# Shaping a nanobody against an ice-binding protein

Our starting design is a nanobody that rests all three of its CDR loops on a patch of strands and loops of the ice-binding protein from Flavobacterium frigoris. Nothing here is measured in a lab: the structures and the effect of each change are computed predictions.

The target: SDSSSLSVANSTYETTALNSQKSSTDQPNSGSKSGQTLDLVNLGVAANFAILSKTGITDVYKSAITGDVGASPITGAAILLKCDEVTGTIFSVDAAGPACKITDASRLTTAVGDMQIAYDNAAGRLNPDFLNLGAGTIGGKTLTPGLYKWTSTLNIPTDITISGSSTDVWIFQVAGNLNMSSAVRITLAGGAQAKNIFWQTAGAVTLGSTSHFEGNILSQTGINMKTAASINGRMMAQTAVTLQMNTVTIPQ

The starting nanobody: EVQLLESGGGLVQPGGSLRLSCAASGFTFEYALMSWVRQAPGKGPEWVSGILWGNGFTYYARSVEGRFTISRDNSKNTLYLQMNSLRAEDTAVYYCAKYNGGGGSPFDLSNYHRGQGTLVTVSS

Modelled complex:
Amino acid sequence: SDSSSLSVANSTYETTALNSQKSSTDQPNSGSKSGQTLDLVNLGVAANFAILSKTGITDVYKSAITGDVGASPITGAAILLKCDEVTGTIFSVDAAGPACKITDASRLTTAVGDMQIAYDNAAGRLNPDFLNLGAGTIGGKTLTPGLYKWTSTLNIPTDITISGSSTDVWIFQVAGNLNMSSAVRITLAGGAQAKNIFWQTAGAVTLGSTSHFEGNILSQTGINMKTAASINGRMMAQTAVTLQMNTVTIPQ
Amino acid sequence: EVQLLESGGGLVQPGGSLRLSCAASGFTFEYALMSWVRQAPGKGPEWVSGILWGNGFTYYARSVEGRFTISRDNSKNTLYLQMNSLRAEDTAVYYCAKYNGGGGSPFDLSNYHRGQGTLVTVSS
């Protein structure tokens, strides 16, 4: 195909949202000034799932999941969760899998389709309020509502806060991997709600040991939770989700 | 620095009950994976029970499942182990343990910081 016709895409980003976060003279009221209202990413039927993947769900140590779980088009045999780990329904495409599963290939086809649509919608949002914040490394920051884009891997090596009202929306577009270091926590402040926070990643997501994540993950590849990490949110992966003694809670 | 102080051990008859407590300091207790570990005389240490951060999911070794209950009070930075239907084989020094967060197995006791322990003796 015609790779020579397109230069770097940042020629289309004539935004003035560079390092404007430093100016203290123009932002007198932090709690109410998040004026950039985004539409939610519509998750459709996928919204009922705490974990939805295409190639399987592995579980090295017993985890605690609240919400529905499913995998499609992979066989239910690739759902390596025990029934007492899930408060909710495990759906499979076939007769294989955990004894408590409900076979419902039609529901899973719809859910996986909605997952792809949601990923495409989040990835396609234009005119980010922040481009490459922190040069791909964020920590110690308070993130106000809006559209954030990183053109490569995003690393979260220390705690961050997501602050806003109960109707505010965050969409984080990550062109590479999303890596959260061990013991790092995302804290919600004000009235911010995990159900309104969306992380679209083109690469894999890794949540470090004992870390705590907030929001809905829409990964083009996989999501890897390390030992004792937790999420208040949904994990939607186009490949696999791997668990190791994790707590996964669908946001209210 | 991590400090863990166990209490509540003692001598009890088979079938009896004890409640162990562990006072924790030097870290954000609510965010820690916490466990109880025991070491019987002449034996290696054994993981007994664990509880995920917050008021998270609880885990038990098969030898104690249904008899022991782990809990935590995050407002008091205190971990508990309620031990019921005690048996002679439960005789051990019991240690409160904090997972170090290095990503290793939560059942590998080298991945924990332990307290000084409290002795539980179950004898008729």
């Amino acid at each position: 195909s015609d790779s020579s016709s397109l230069s770097v895409a940042n020629s289309t980003y004539e935004t003035t949202a560079l390092n404007s976060q430093k100016s203290s003279t123009d932002q007198p009221n932090s709690g109410s000034k998040s004026g950039q209202t985004l539409d939610l990413v519509n998750l459709g039927v996928a919204a009922n799932f705490a974990i939805l993947s295409k190639t399987g769900i592995t579980d090295v140590y017993k985890s605690a999941i609240t919400g529905d779980v499913g995998a499609s088009p992979i066989t239910g045999a690739a759902i390596l969760l025990k029934c007492d780990e899930v408060t909710g329904t495990i759906f499979s495409v076939d007769a294989a899998g955990p004894a408590c599963k409900i076979t419902d290939a039609s529901r899973l086809t719809t859910a996986v389709g909605d997952m792809q649509i949601a990923y495409d919608n989040a990835a396609g949002r234009l005119n980010p309020d922040f481009l490459n914040l922190g040069a791909g490394t964020i920590g110690g920051k308070t993130l106000t509502p809006g559209l954030y884009k990183w053109t490569s891997t995003l690393n979260i090596p220390t705690d961050i806060t997501i602050s806003g009202s109960s109707t505010d929306v965050w969409i984080f577009q990550v062109a590479g991997n999303l890596n959260m270091s061990s013991a790092v926590r995302i804290t919600l402040a004000g009235g911010a709600q995990a159900k309104n926070i969306f992380w679209q990643t083109a690469g894999a997501v890794t949540l470090g040991s004992t870390s705590h994540f907030e929001g809905n993950i829409l990964s083009q590849t996989g999501i890897n939770m390390k030992t004792a990490a937790s999420i208040n949110g949904r994990m939607m992966a186009q490949t696999a989700v791997t668990l190791q003694m994790n707590t996964v809670t669908i946001p209210q | 620095e991590v400090q863990l102080l166990e209490s509540g051990g003692g001598l009890v008859q088979p079938g009896g009950s004890l409640r162990l407590s562990c006072a924790a300091s030097g870290f954000t207790f609510e965010y820690a994976l916490m466990s109880w570990v025991r070491q019987a005389p002449g034996k290696g240490p054994e993981w007994v029970s664990g509880i995920l951060w917050g008021n998270g999911f609880t885990y038990y070794a098969r030898s104690v499942e249904g008899r022991f209950t782990i809990s935590r009070d995050n407002s008091k930075n205190t971990l508990y182990l309620q031990m019921n239907s005690l048996r002679a084989e439960d005789t051990a020094v019991y240690y409160c343990a904090k997972y170090n967060g290095g990503g290793g197995s939560p059942f590998d006791l080298s991945n924990y910081h332990r307290g000084q322990g409290t002795l539980v003796t179950v004898s008729s």

Numbering is sequential along each chain, not by an antibody scheme. From CDR1, Tyr31 lies against target Arg185. CDR2 sets Trp53 on target His212 and Ser230, and Phe57 and Tyr59 on target Lys62. From CDR3, Pro106 and Phe107 cover target Tyr61. All three loops meet at target Met245.

We build each design on the best so far, the incumbent, and compare the two.

## 1. Tyr59Ile and Gly103Ser

Tyr59 touches target Lys62 and Met245 and hydrogen-bonds to the Lys62 backbone. In CDR3, the backbone of Gly103 bonds to target Ser209.

The predicted effect is neutral, so we keep the incumbent. Ile59 retains only Met245, and Ser103 loses its bond. However, binder Gly102 and Gly104 gain backbone bonds to target Ser209 and Thr227, which may compensate.

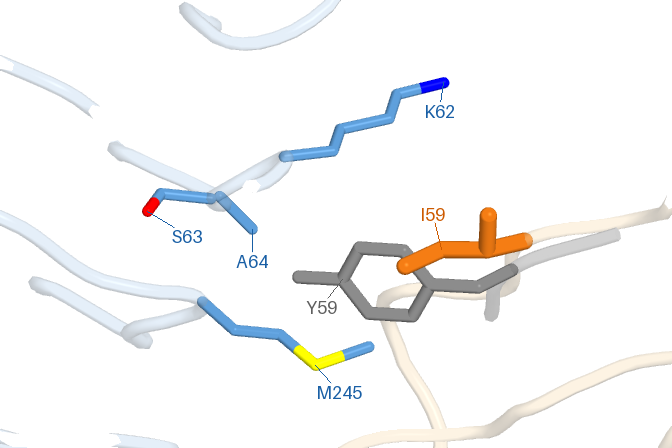
Tyr59Ile beside target Lys62, Ser63, Ala64 and Met245, with the old side chain gray, the new one orange and target residues blue. Only one of the repeated predictions is pictured each time, with dashes for its possible hydrogen bonds; the discussion ignores those that don't recur across predictions.

## 2. Tyr31Pro

Now to CDR1, where Tyr31 leans on target Arg185.

Here the predicted effect is negative, and the nanobody cannot be placed with confidence. Proline removes a ring suited to lying along arginine, and may also distort the loop.

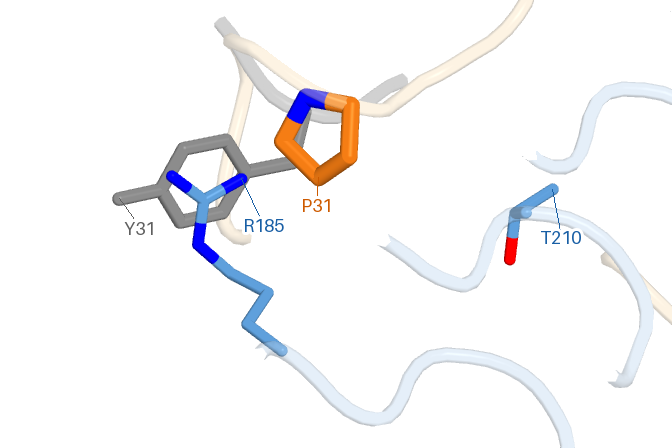
Tyr31Pro, with target Arg185 and Thr210.

## 3. Gly102Lys

Gly102, in CDR3, only grazes target Ser209.

This substitution has a positive predicted effect, and we carry it forward. Lysine also just grazes Ser209, so the contacts do not explain the gain.

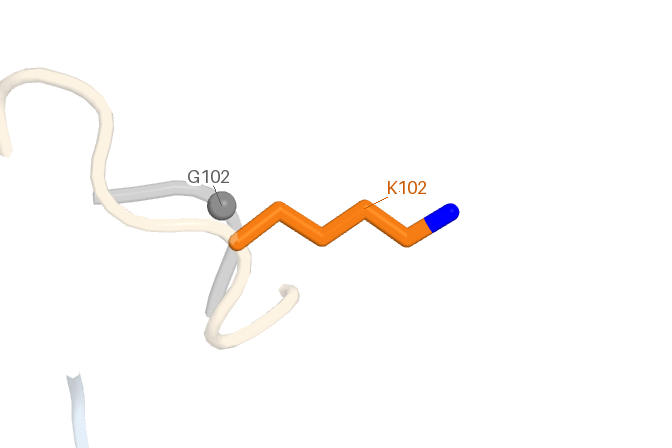
Gly102Lys, with no target residue near enough to draw.

## 4. Trp53Pro and Asn55Asp

In CDR2, Trp53 covers target His212 and Ser230, hydrogen-bonding to the serine. Asn55 has no lasting contact with the target.

The predicted effect is strongly negative, and no reliable pose emerges. Losing the broad indole ring is the likely cause, though we cannot separate the two substitutions.

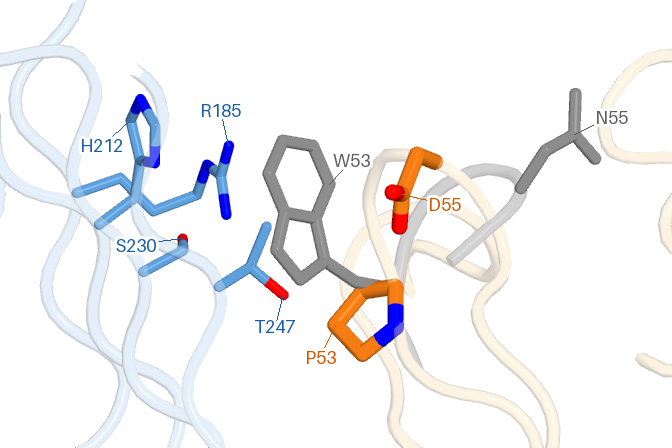
Trp53Pro and Asn55Asp laid onto the incumbent's pose, near target Arg185, His212, Ser230 and Thr247.

## 5. Tyr59Glu and Lys102Thr

Tyr59 still holds target Lys62 and Met245, while Lys102 brushes target Ser209.

Together they have a negative predicted effect. Glu59 touches Lys62 but gives up the backbone bond and Met245, and binder Phe107 loses Met245 too. Thr102 still brushes Ser209. Thinner cover on the methionine could be responsible, as could losing the helpful lysine.

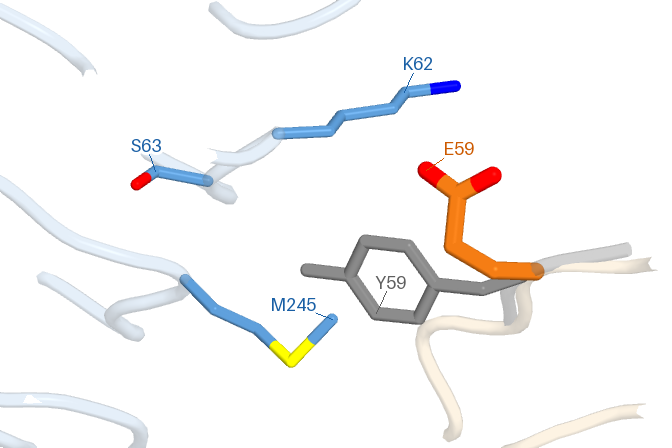
Tyr59Glu, with target Lys62, Ser63 and Met245.

## 6. Leu52Phe and Phe107Ser

Leu52 in CDR2 and Phe107 in CDR3 both press on target Met245, and Phe107 also meets target Tyr61.

We get a strongly negative predicted effect and no trustworthy placement. Phenylalanine may crowd the center of the interface, serine may leave a hydrophobic gap, or both.

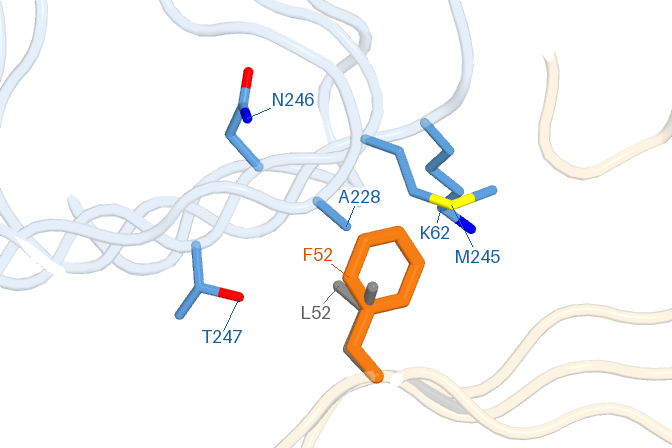
Leu52Phe laid onto the incumbent's pose, among target Lys62, Ala228, Met245, Asn246 and Thr247.

## 7. Ser105Thr

In the incumbent, Ser105 of CDR3 makes only glancing contact with target Tyr61.

The predicted effect is strongly negative, leaving the pose uncertain. So light a contact hardly explains this; perhaps threonine's extra methyl group does not fit the loop's shape.

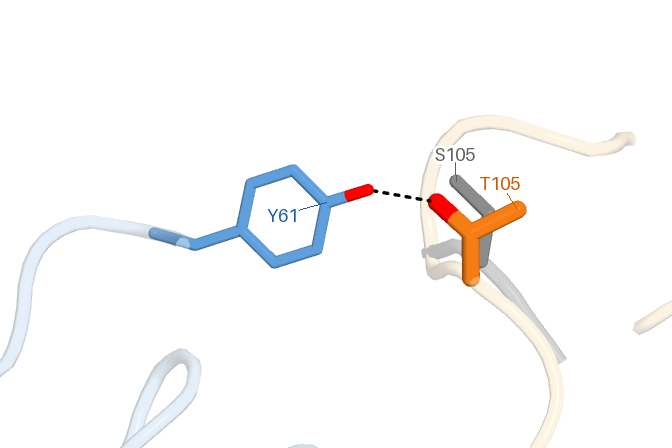
Ser105Thr beside target Tyr61.

## 8. Tyr59Asp and Phe107Tyr

Both rings touch target Met245. Tyr59 also bonds to target Lys62, and Phe107 lies against target Tyr61.

For this pair the predicted effect is positive, and both enter the incumbent. Tyr107 keeps the old ring's partners, while Asp59 scarcely reaches the target. Elsewhere, binder Trp53 gains target Arg185 and Phe57 gains Met245. The gain may come from this resettling, but neither substitution can be credited alone.

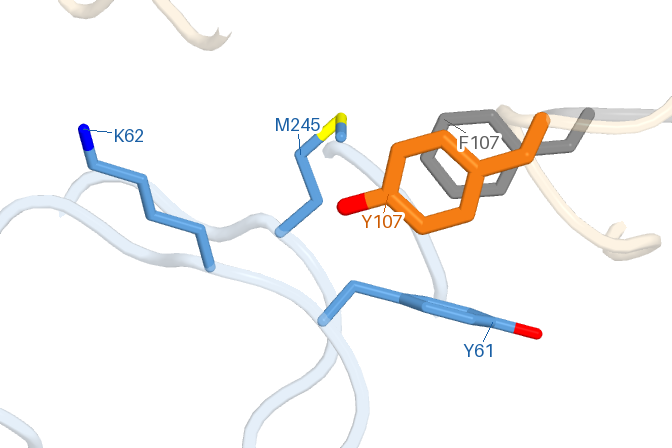
Phe107Tyr, with target Tyr61, Lys62 and Met245.

## 9. Tyr31Asp

We return to CDR1 and the ring of Tyr31 on target Arg185.

The predicted effect is strongly negative, with no dependable pose. Aspartate could in principle pair with arginine, but taken with the proline result, this suggests that the ring's broad surface is what counts.

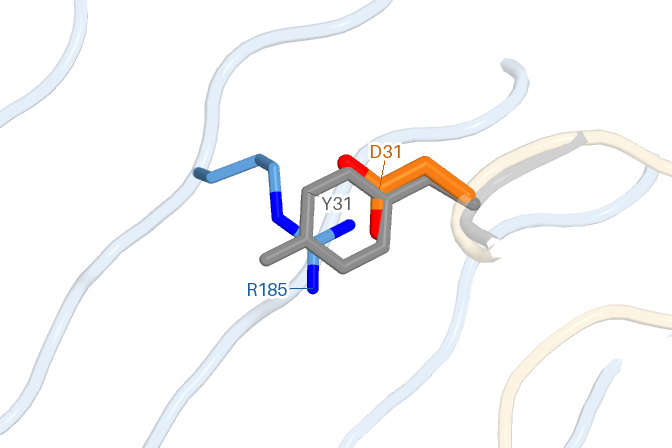
Tyr31Asp laid onto the incumbent's pose, beside target Arg185.

## 10. Phe57Trp

Phe57, in CDR2, now spans target Lys62, Ser63, Ala64 and Met245.

Tryptophan's predicted effect is negative. It keeps all those partners and adds a hydrogen bond to the Lys62 backbone, so the contacts do not account for the loss. Possibly the larger ring fits less comfortably.

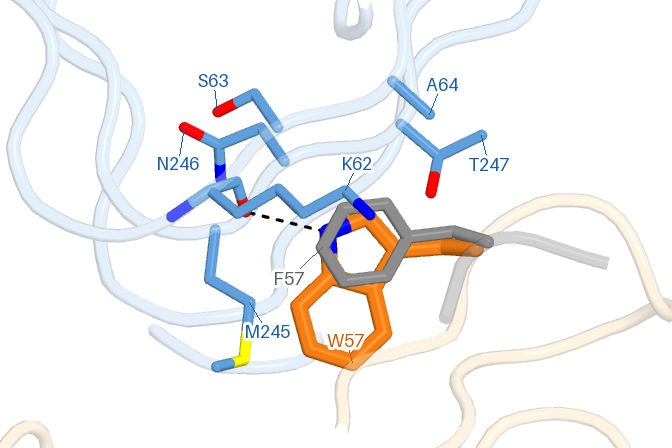
Phe57Trp, with target Lys62, Ser63, Ala64 and Met245 among its neighbors.

## 11. Phe57Asp and Gly103Ser

Phe57 covers that same patch, and the Gly103 backbone bonds to target Ser209.

This design brings a strongly negative predicted effect, and its position is unresolved. Gly103Ser was tolerated in the first design, albeit in different company, so suspicion falls on putting a charge where a hydrophobic ring sat.

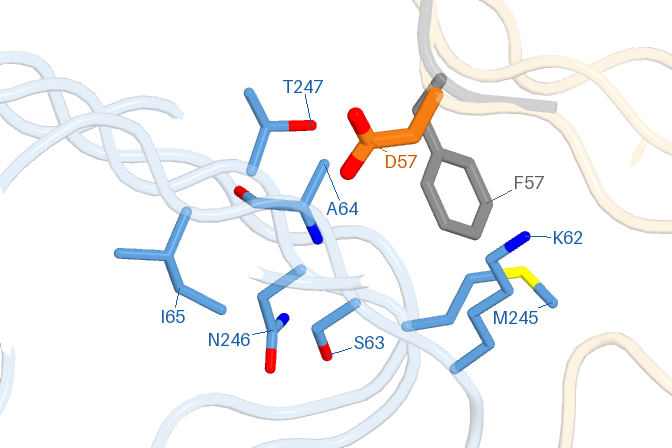
Phe57Asp laid onto the incumbent's pose, near target Lys62 through Ile65 and Met245 through Thr247.

## 12. Leu52Asp and Asp59Tyr

Leu52 nestles against target Ala228 and Met245, while Asp59 skims target Lys62 and Met245.

The predicted effect is strongly negative, without a credible pose. Earlier incumbents accommodate Tyr59, so the likelier problem is burying the charge of Asp52 against nonpolar side chains.

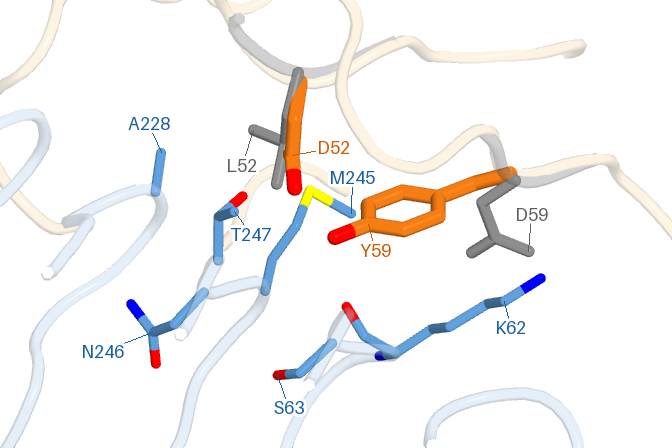
Leu52Asp and Asp59Tyr laid onto the incumbent's pose, near target residues including Lys62, Ala228 and Met245.

## 13. Leu52Val and Gly101Asp

Leu52 again starts on target Ala228 and Met245. Gly101, in CDR3, lightly touches target Ser182, Ser209 and Thr210.

A positive predicted effect makes this the incumbent. Val52 keeps only Met245. Asp101 lies against target Ala183 and Thr210, hydrogen-bonds to Thr210, and bonds through its backbone to Ser182. That polar foothold plausibly helps, although valine's share is unknown.

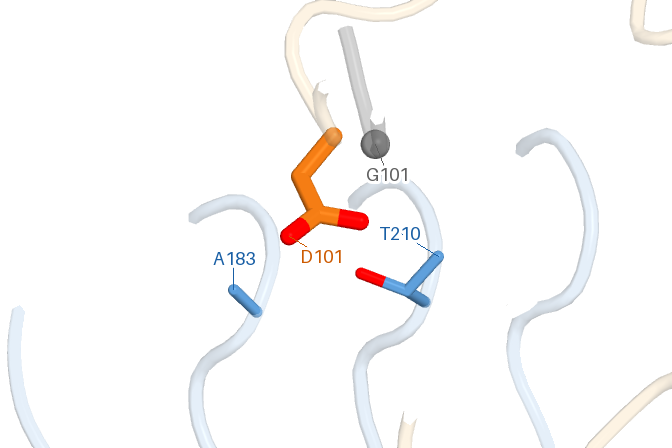
Gly101Asp, with target Ala183 and Thr210.

## 14. Phe57His and Thr58Ile

Phe57 rests on target Lys62 through Ala64 and on Met245. Next door in CDR2, the Thr58 backbone bonds to Lys62.

The predicted effect is negative, so the incumbent stays. His57 keeps the ring's contacts and bonds to the Lys62 backbone, but Ile58 has no steady contact. Either the more polar ring or the lost Thr58 bond may be the cost.

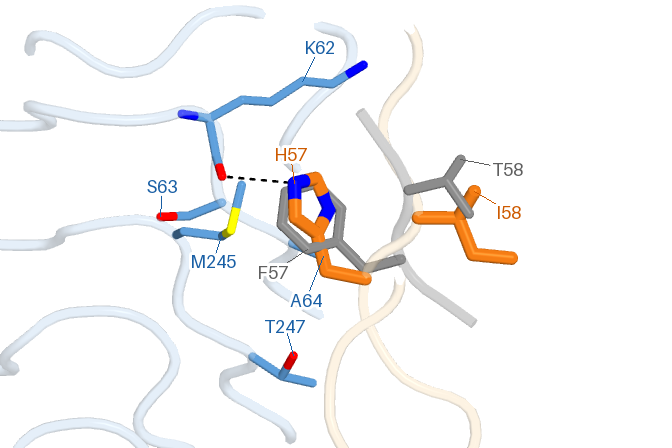
Phe57His and Thr58Ile, with target Lys62, Ser63, Ala64, Met245 and Thr247.

## What this target wants

Design 13 is the best overall, with a strongly positive predicted effect relative to the start and a confidently modelled interface. It carries Leu52Val, Tyr59Asp, Gly101Asp, Gly102Lys and Phe107Tyr.

Its sequence: EVQLLESGGGLVQPGGSLRLSCAASGFTFEYALMSWVRQAPGKGPEWVSGIVWGNGFTDYARSVEGRFTISRDNSKNTLYLQMNSLRAEDTAVYYCAKYNDKGGSPYDLSNYHRGQGTLVTVSS

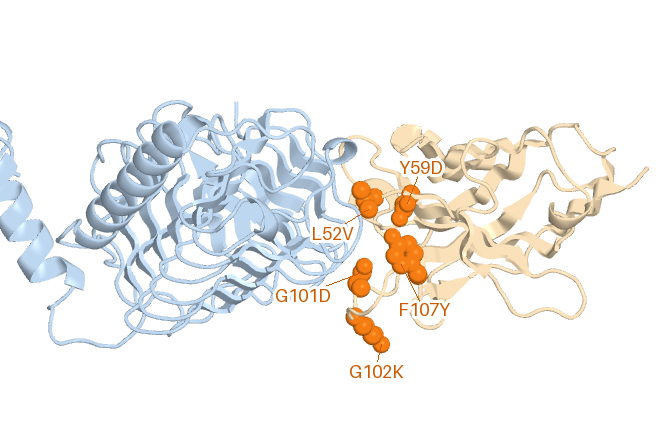
The final complex, with the target pale blue, the nanobody pale orange and side chains that differ from the start as orange spheres.

The predictions favor a hydrophobic collar around target Met245, formed by binder Leu33, Val52, Phe57, Pro106 and Tyr107. Position 52 suits a modest aliphatic side chain, 57 does best with phenylalanine, and 107 suits an aromatic ring that also reaches target Tyr61. Farther out, they favor keeping Tyr31 on target Arg185 and Trp53 over target His212 and Ser230.

In CDR3, they favor serine at 105, lysine at 102 and, in a design that also has Val52, aspartate at 101 bonding to target Thr210. Binder position 59 appears more forgiving.

They argue against stripping the rings from binder positions 31, 53, 57 and 107, placing a charge at 52 or 57, and adding bulk at 52, 57 or 105, though several of these warnings rest on paired substitutions. And as Trp57 shows, an extra hydrogen bond does not guarantee better predicted binding.